# Mutating a minibinder against a Gordonia acyl dehydratase

The target was an acyl dehydratase from Gordonia.

Target sequence: MEKLYGDVVRSGDVHRLGEYAVTAESIIDFAKQWDPQWFHVDEAAADDGPFGGLIASGIQTLAIFQRLAVPAVFDRLHVLCGKEIEGVRFLRPVRPGTVVTGTMTTTTVRPETDKRRVLVAYDVELIDQYDEAVLVAVMSVYVRLP

Starting minibinder sequence: SEERIRQFEKLLDPNRSLTPKQILRVMRFLQFGGQPPADADSSELEAFIAANAKKEEYTREEVLQLAREFLAAQ

Predicted starting complex, target first:
């Protein structure tokens, strides 16, 4: 598949993400490596805890975003590198059985012609299978110009 | 299979209902026995939902029944 250059990217474009089903095993495996707080690793203890059960690390929810964004958006473009992830808000717990999906809406398209690149920013919204928001953020990347 | 139903059931909250669009989204996991492949063909599932899910919302048990009917039609 041929990748697209940044000159075809338009403000207002909406990209639908695929789906990812979160399991207790995936929550625990991620948290043991990256965020080993007790309510992310010990399912029995978490059942009696402040969240009423195991919840995913917020960092894992960001990682799920990136996993879904690659085939939906980033693999289709000549992406040079990430620039920023900003304004991340964790809106709802992600639990075993949550199915994550969402959208990326292109907001900023700012050419840097002298560097043969375009800065592209996306509003990110992740939702669960009941259409309730779990995470919002702004993701920006540089995309190559021809 | 009962294993596919058992795994699929984990995606359904007993206290929440789903619309046909939401059912389609979760039942892709049933159709493929796990994470759907990129560019997976869901046209058979879409047709099944269009034909069999006429109400605006379904309880967890009603969704499980649709899931069993879909698998039986395979």
């Amino acid at each position: 598949m041929e990748k697209l250059y940044g000159d075809v990217v338009r403000s207002g474009d909406v990209h639908r993400l695929g789906e990812y089903a979160v399991t207790a095993e995936s929550i625990i495996d991620f948290a043991k490596q990256w965020d080993p707080q007790w309510f992310h690793v010990d399912e029995a203890a978490a059942d009696d805890g402040p969240f009423g059960g195991l919840i995913a690390s917020g960092i894992q929810t960001l990682a799920i975003f990136q996993r879904l964004a690659v085939p939906a958006v980033f693999d289709r473009l000549h992406v040079l590198c990430g620039k920023e992830i900003e304004g991340v808000r964790f809106l709802r717990p992600v639990r075993p059985g949550t199915v994550v999906t969402g959208t990326m809406t292109t907001t900023t398209v700012r050419p840097e012609t002298d560097k043969r690149r375009v800065l592209v920013a996306y509003d990110v919204e992740l939702i669960d299978q009941y259409d309730e928001a779990v995470l919002v953020a702004v993701m920006s990347v540089y995309v190559r110009l021809p | 299979s009962e294993e596919r139903i058992r795994q699929f059931e984990k995606l359904l909250d007993p206290n929440r209902s789903l619309t046909p669009k939401q059912i389609l989204r979760v039942m892709r996991f049933l159709q493929f026995g796990g994470q759907p492949p990129a560019d997976a063909d869901s046209s058979e599932l879409e047709a099944f939902i269009a034909a069999n899910a006429k109400k605006e919302e379904y309880t967890r048990e009603e969704v499980l029944q649709l899931a069993r009917e879909f698998l039986a039609a395979q």

All structures and binding changes described here came from computational predictions of each variant's interface, and none was measured.

## Design 1

Relative to the starting design, mutating leucine 18 to methionine, phenylalanine 29 to valine and alanine 40 to aspartate was predicted to favor complex formation. Met18 kept leucine's contact with target Tyr130 and also reached Gln129. In the binder's second helix, the smaller Val29 still rested on target Ala21 and Val99 but left Glu19 and Tyr20. Binder Arg28 and Pro36 now packed against that glutamate, perhaps using space the ring had vacated. Binder Asp40 made no lasting contact. No single mutation could be credited, and all three were carried forward.

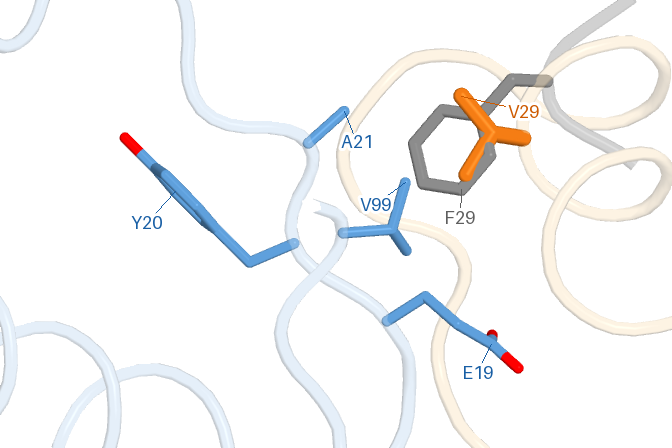
Phenylalanine 29 to valine, with the old side chain gray, the new one orange, and target Glu19, Tyr20, Ala21 and Val99 blue. Only one of the repeated predictions is pictured each time, with dashes for its possible hydrogen bonds; the text follows the consensus of the predictions, so the two can differ.

## Design 2

The variant with arginine 25 to tyrosine and glutamine 35 to lysine was expected to bind less tightly than the best design so far. From the second helix, Arg25 had formed a salt bridge with target Asp131 and hydrogen bonds to the backbone of Asp128 and Gln129. Tyrosine hydrogen-bonded to target Asp131 and reached Ile127, but lacked the charge and the backbone bonds. In the following binder loop, Lys35 lost glutamine's contacts with target Tyr20 and Arg67, possibly repelled by the arginine.

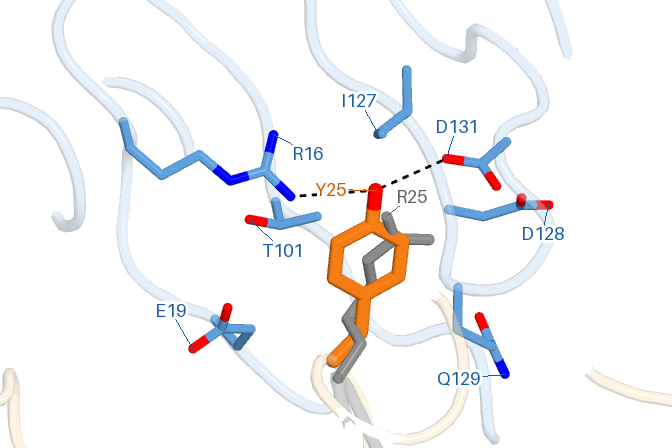
Arginine 25 to tyrosine, near target Thr101, Ile127, Asp128, Gln129 and Asp131.

## Design 3

Applied to this binder, leucine 11 to lysine with arginine 16 to leucine was predicted to be highly detrimental to binding. Leu11, in the first helix, had rested on target Gly97 and Val99, while binder Arg16, in the next loop, had lain against target Tyr130 and paired with Glu132. The variant could not be placed reliably, so its contacts were unknown. Putting a charge on a nonpolar patch and removing a salt bridge were both plausible costs.

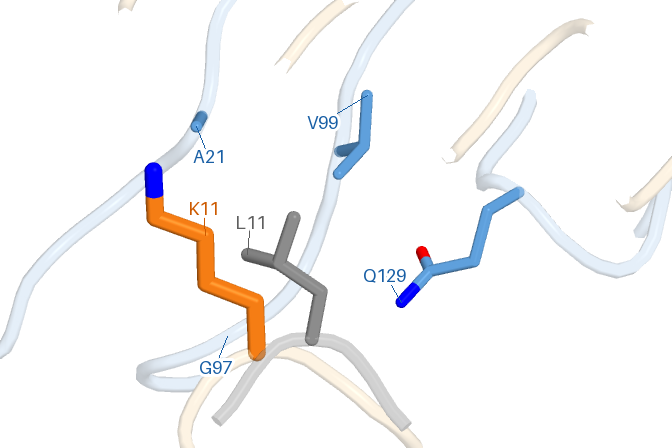
Leucine 11 to lysine, overlaid on the earlier design's pose, with target Ala21, Gly97, Val99 and Gln129.

## Design 4

Arginine 25 to asparagine sharply lowered the predicted affinity relative to the best design so far. The short, neutral amide hydrogen-bonded to the target's Arg16 but gave up the salt bridge to target Asp131, the backbone hydrogen bonds, and the packing against Thr101 and Gln129. Because this mutation came alone, it tied the loss to position 25, where arginine's reach and charge probably both mattered.

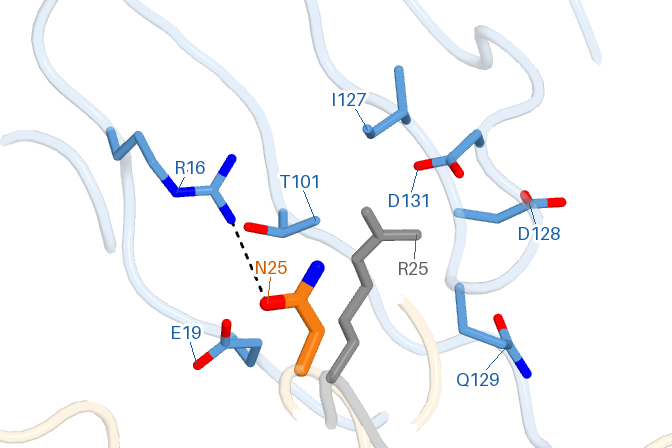
Arginine 25 to asparagine, near target Arg16, Thr101, Asp128, Gln129 and Asp131.

## Design 5

On mutating glutamine 22 to asparagine and glutamine 35 to phenylalanine, computed binding went down. Asn22, in the second helix, kept the hydrogen bond to target Asp131 but exchanged packing on Tyr130 for contacts with Gln129. Phe35 stayed against target Tyr20, but its ring could not replace glutamine's hydrogen bond to Arg67. Binder Arg25 also slipped off target Thr101. Either mutation could have been responsible.

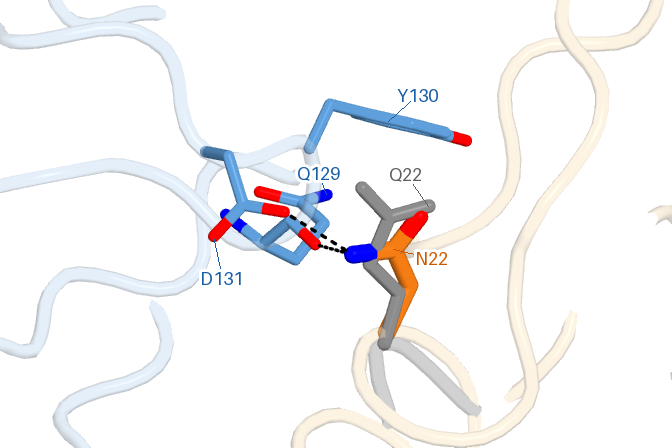
Glutamine 22 to asparagine, beside target Gln129, Tyr130 and Asp131.

## Design 6

The variant combining methionine 18 to leucine, glutamine 22 to leucine and proline 37 to aspartate was predicted to bind worse. Leu18 no longer reached target Gln129, and the nonpolar Leu22 lay against target Gln129 and Tyr130 without bonding to Asp131. Binder Asp13 and Arg25 also lost some packing. Asp37 met target Pro71 and binder Lys21 gained a salt bridge to target Asp131, but these gains apparently did not compensate.

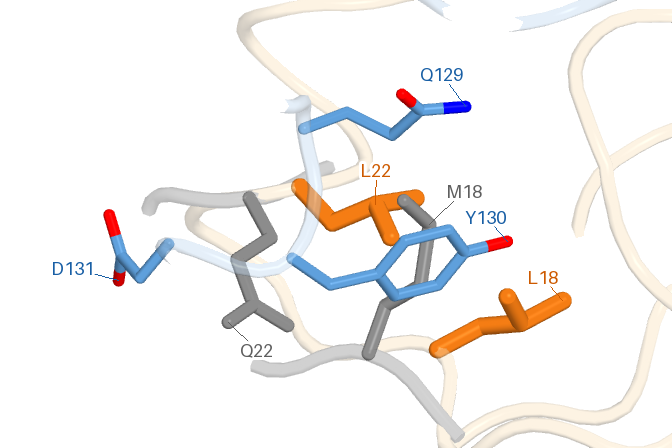
Glutamine 22 to leucine and methionine 18 to leucine, with target Gln129, Tyr130 and Asp131.

## Design 7

Relative to the best design so far, lysine 10 to alanine with alanine 38 to isoleucine disfavored complex formation in the prediction. Binder position 10 only grazed target Gly97 with either side chain. The loop residue Ala38 had nestled against target Arg16 and Leu17, hydrogen-bonding to that arginine through its own backbone. Ile38 sat on target Pro71 and Ala72 instead, suggesting that the bulkier side chain had redirected the loop.

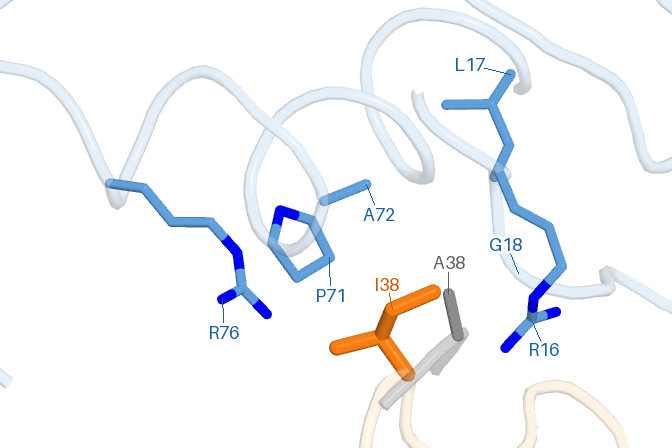
Alanine 38 to isoleucine, among target Arg16, Leu17, Pro71 and Ala72.

## Design 8

The variant with arginine 16 to lysine, methionine 18 to glutamate and glutamine 22 to leucine was expected to bind far less tightly than the best design so far. All three original binder residues had packed around target Tyr130. No dependable arrangement of the new complex emerged, leaving the cause uncertain. Glutamate may have been unwelcome near target Asp131 and Glu132, and a leucine side chain could not supply glutamine's hydrogen bond.

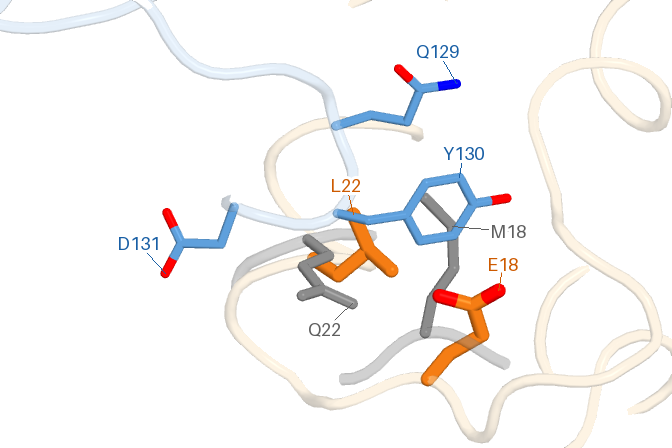
Glutamine 22 to leucine and methionine 18 to glutamate, with target Gln129, Tyr130 and Asp131.

## Design 9

Applied alone to this binder, arginine 16 to tyrosine was predicted to be detrimental to binding. The new ring still packed against target Tyr130, but the salt bridge to target Glu132 disappeared. Arginine offers both a long surface for packing and a charged tip, and this comparison suggested that packing was only part of its contribution.

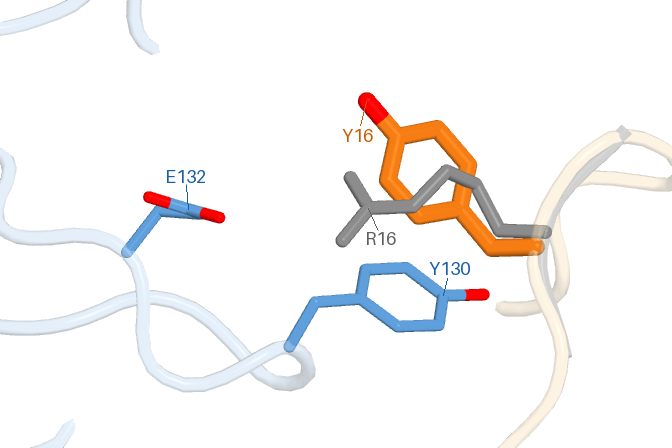
Binder arginine 16 to tyrosine, beside target Tyr130 and Glu132.

## Design 10

Together, valine 26 to isoleucine, proline 36 to leucine and alanine 38 to aspartate greatly lowered the modelled affinity. Ile26, in the second helix, added contact with target Val99, but its neighbor Arg25 lost its hold on target Thr101 and Gln129. In the loop, Leu36 lost proline's backbone hydrogen bond to target Glu19, and Asp38 merely brushed target Arg16. Both helix and loop appeared disturbed, so no one mutation could be blamed.

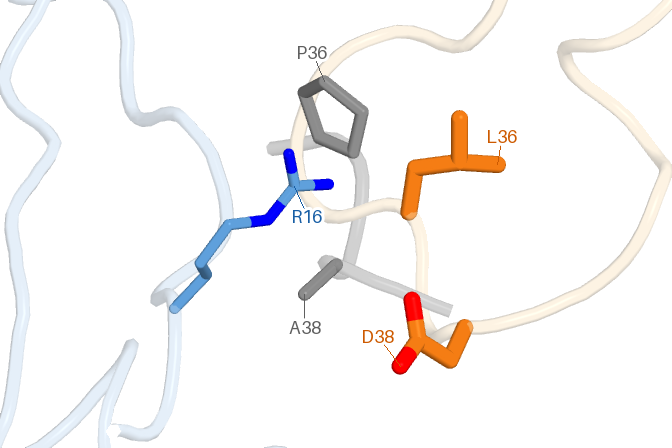
Alanine 38 to aspartate and proline 36 to leucine near target Arg16, with the old binder overlaid on the new pose.

## Design 11

With arginine 25 to phenylalanine and proline 36 to methionine, predicted binding fell steeply. Phe25 spread across target Glu19, Val99, Thr101, Asp128 and Gln129, yet made none of arginine's polar bonds. Met36 kept the backbone hydrogen bond to target Glu19 but lost proline's packing there. Covering acidic groups with a ring that offered them no partner may have been costly, however broad the contact.

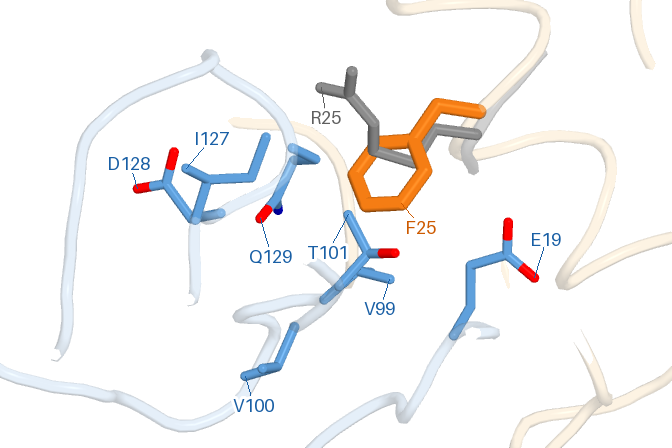
Arginine 25 to phenylalanine, among target Glu19, Val99, Thr101, Asp128 and Gln129.

## Design 12

The variant with glutamine 35 to phenylalanine and serine 43 to alanine was computed to bind worse. Phe35 packed against target Tyr20, Arg67 and Leu68, at the expense of the hydrogen bond to Arg67. Position 43, in the binder's third helix, had no stable contact before or after. The ring was the more direct suspect, although an indirect effect of alanine could not be excluded.

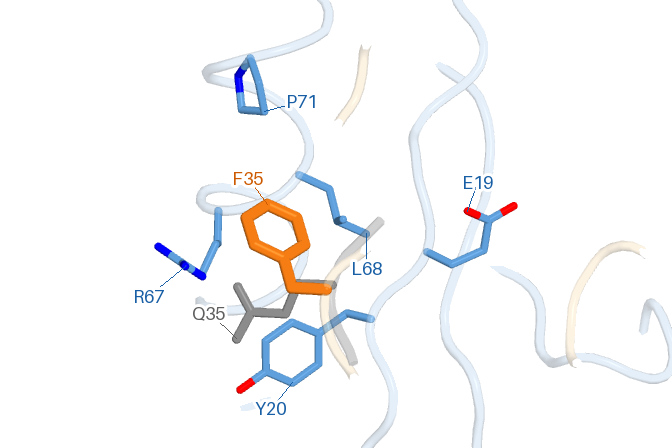
Glutamine 35 to phenylalanine, near target Tyr20, Arg67 and Leu68.

## Design 13

Relative to the best design so far, still design 1, glutamine 35 to isoleucine with proline 37 to glutamine was predicted to favor complex formation. Ile35 lay against target Tyr20 and Arg67 without glutamine's hydrogen bond, so that bond appeared dispensable here. Gln37 packed against target Pro71, whereas proline had only skimmed target Gly18. A compact branched side chain, a more flexible loop, or both might have improved the fit. Both mutations were carried forward.

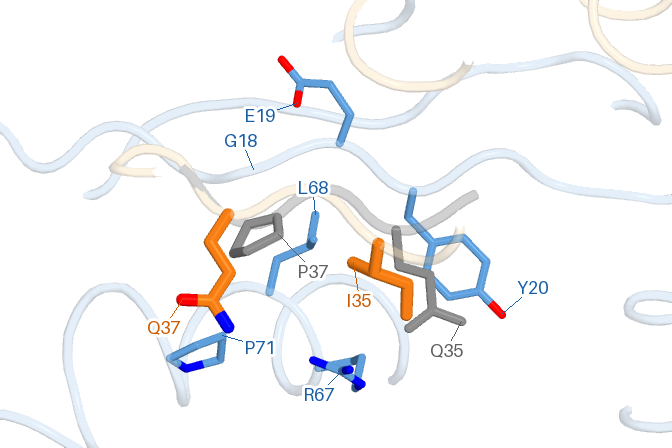
Glutamine 35 to isoleucine and proline 37 to glutamine, with target Gly18, Tyr20, Arg67 and Pro71.

## Design 14

Taken alone, serine 17 to threonine gave a variant expected to bind about as tightly as the best design so far. Both versions of this loop residue made only glancing contact with target Tyr130, so the extra methyl group probably had little to engage. The mutation was not kept.

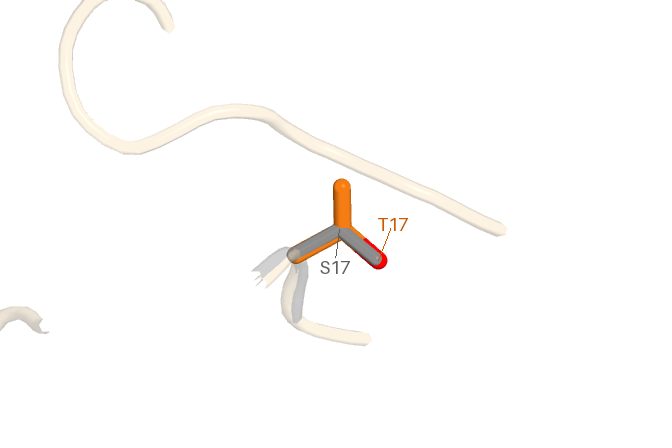
Serine 17 to threonine, with no target residue near enough to be drawn.

## Design 15

Applied to this binder, arginine 16 to lysine, glutamine 22 to glutamate and alanine 38 to aspartate were predicted to be strongly detrimental to binding. Lys16 stayed on target Tyr130 but, despite its positive charge, did not keep the salt bridge to Glu132. Glu22 replaced a hydrogen bond to target Asp131 with a nearby like charge, probably a source of repulsion. Asp38 also lost alanine's packing against target Arg16 and Leu17.

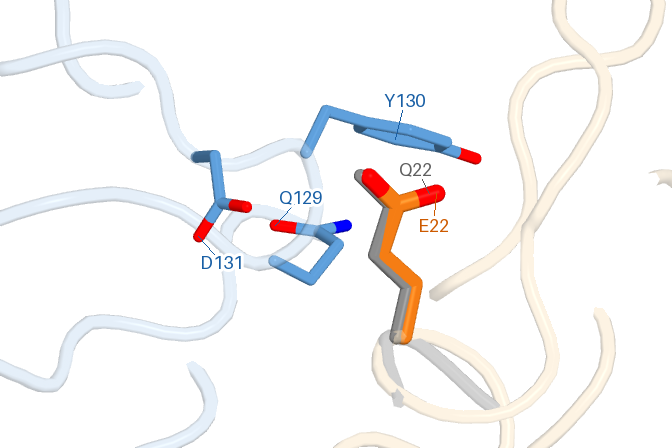
Glutamine 22 to glutamate, beside target Gln129, Tyr130 and Asp131.

## Design 16

Combining arginine 16 to glycine, valine 29 to isoleucine and proline 36 to arginine greatly lowered the predicted affinity. Ile29 packed more fully against target Glu19, Tyr20, Ala21 and Val99, and Arg36 added a salt bridge to target Glu19. However, Gly16 had no side chain to hold target Tyr130 or Glu132. Binder Arg25 also lost its bond to the target's Gln129 backbone, and binder Asp39 its salt bridge to target Arg76. The losses apparently outweighed the gains.

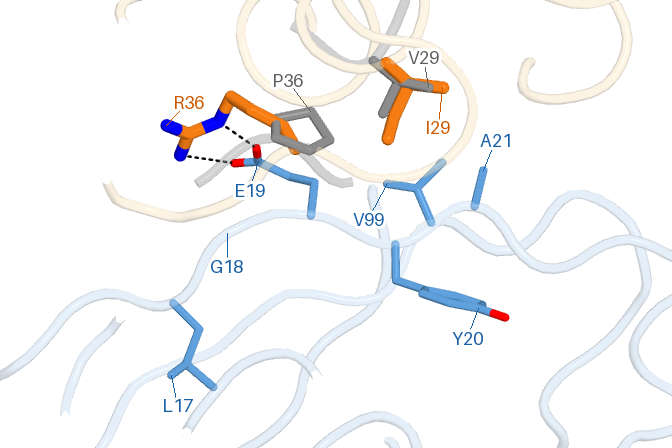
Valine 29 to isoleucine and proline 36 to arginine, with target Glu19, Tyr20, Ala21 and Val99.

## Design 17

On mutating proline 36 to alanine, computed binding went up. Alanine gave up proline's packing on target Glu19 but kept the backbone hydrogen bond. Nearby, binder Gly34 gained a backbone hydrogen bond with target Ala21, binder Val29 settled against that same alanine, and binder Gln37 bonded to target Arg67, although binder Ala38 left target Arg16 and Leu17. Proline restricts backbone geometry, so removing it may have let the loop lie better along the target's strand. The mutation was carried forward.

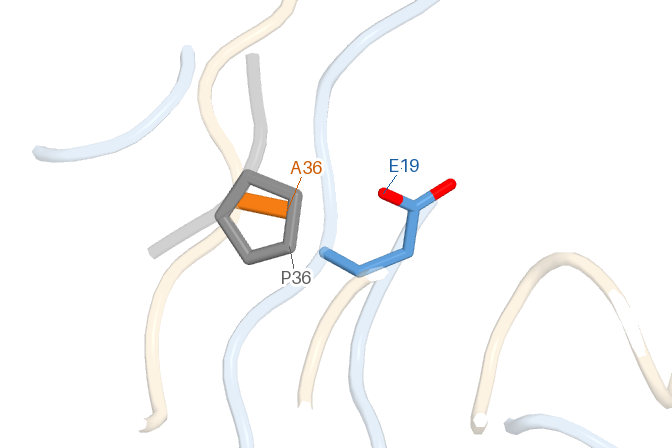
Proline 36 to alanine, beside target Glu19.

## Design 18

The variant with leucine 11 to isoleucine, arginine 28 to asparagine and isoleucine 35 to alanine was predicted to bind far worse. Ile11 preserved leucine's contacts and added packing on target Gln129, while binder Arg25 and Val26 lost their hold on that residue. Asn28, in the second helix, gave up the salt bridge to target Glu19, and Ala35 no longer reached target Tyr20 or Arg67. The shortened side chains were plausible causes, but neither was tested alone.

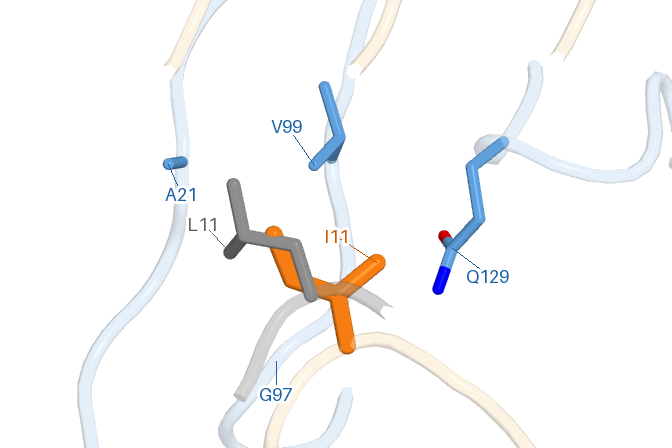
Leucine 11 to isoleucine, among target Ala21, Gly97, Val99 and Gln129.

## Design 19

Relative to the best design so far, arginine 16 to asparagine, arginine 25 to valine and valine 29 to leucine were predicted to strongly disfavor complex formation. Asn16 retained only packing on target Tyr130, and Val25 only packing on target Glu19, so the salt bridges to target Glu132 and Asp131 both vanished. Binder Leu29 touched the same residues as valine had, making the lost arginines the likelier explanation.

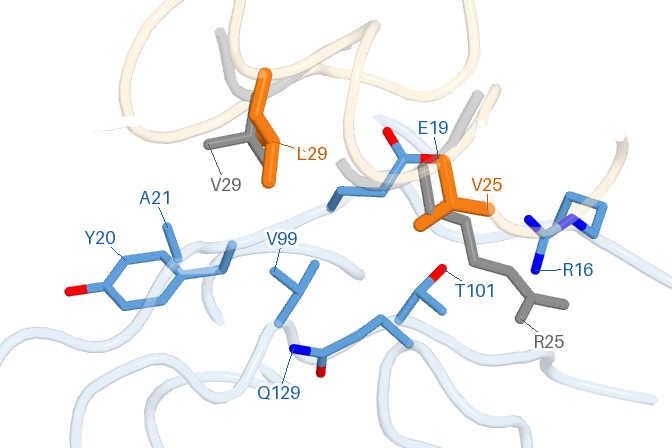
Arginine 25 to valine and valine 29 to leucine, with target Glu19, Ala21, Val99 and Gln129.

## What this target wants from a binder

Design 17 was the best overall, with predicted binding far better than that of the starting design. It carried leucine 18 to methionine, phenylalanine 29 to valine, glutamine 35 to isoleucine, proline 36 to alanine, proline 37 to glutamine and alanine 40 to aspartate.

Final sequence: SEERIRQFEKLLDPNRSMTPKQILRVMRVLQFGGIAQADDDSSELEAFIAANAKKEEYTREEVLQLAREFLAAQ

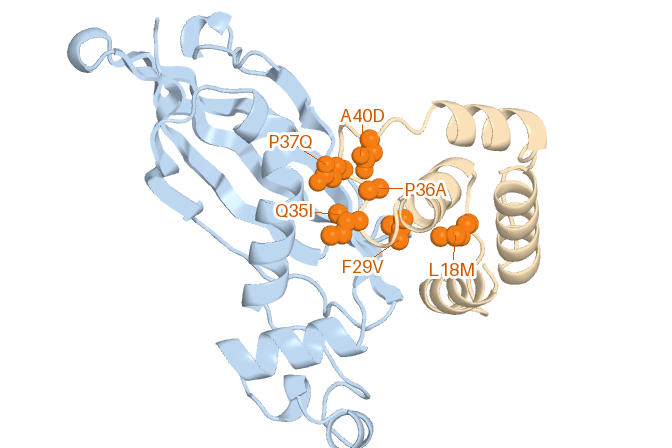
The final complex, with the target pale blue, the binder pale orange, and side chains that differ from the start as orange spheres.

The predictions favored long, positive side chains facing the target's acidic loop residues. Binder Arg25 paired with target Asp131 and bonded to the Gln129 backbone, while binder Arg16 paired with target Glu132, and single mutations supported both. Binder Arg28 paired with target Glu19, though it was changed only in combination. The favored designs also kept a neutral hydrogen-bond donor, Gln22, beside target Asp131.

Nonpolar binder side chains supplied much of the packing: Leu11 on target Gly97 and Val99, Met18 on target Gln129 and Tyr130, and Val29 on target Ala21 and Val99. In the loop after the second helix, the predictions favored a small alanine at position 36, with the binder's backbone bonded to target Glu19 and Ala21. Binder Ile35 and Gln37 were favored as a pair, facing target Tyr20, Arg67 and Pro71.

The predictions disfavored replacing binder Arg16 or Arg25, even with aromatic rings that packed well. Less certainly, because these mutations came in groups, they disfavored charge at binder positions 11, 18 and 22, lysine, phenylalanine or alanine at 35, and larger side chains at 36 and 38. Extra packing generally did not rescue a design that had lost its polar bonds to the target loop from Gln129 to Glu132.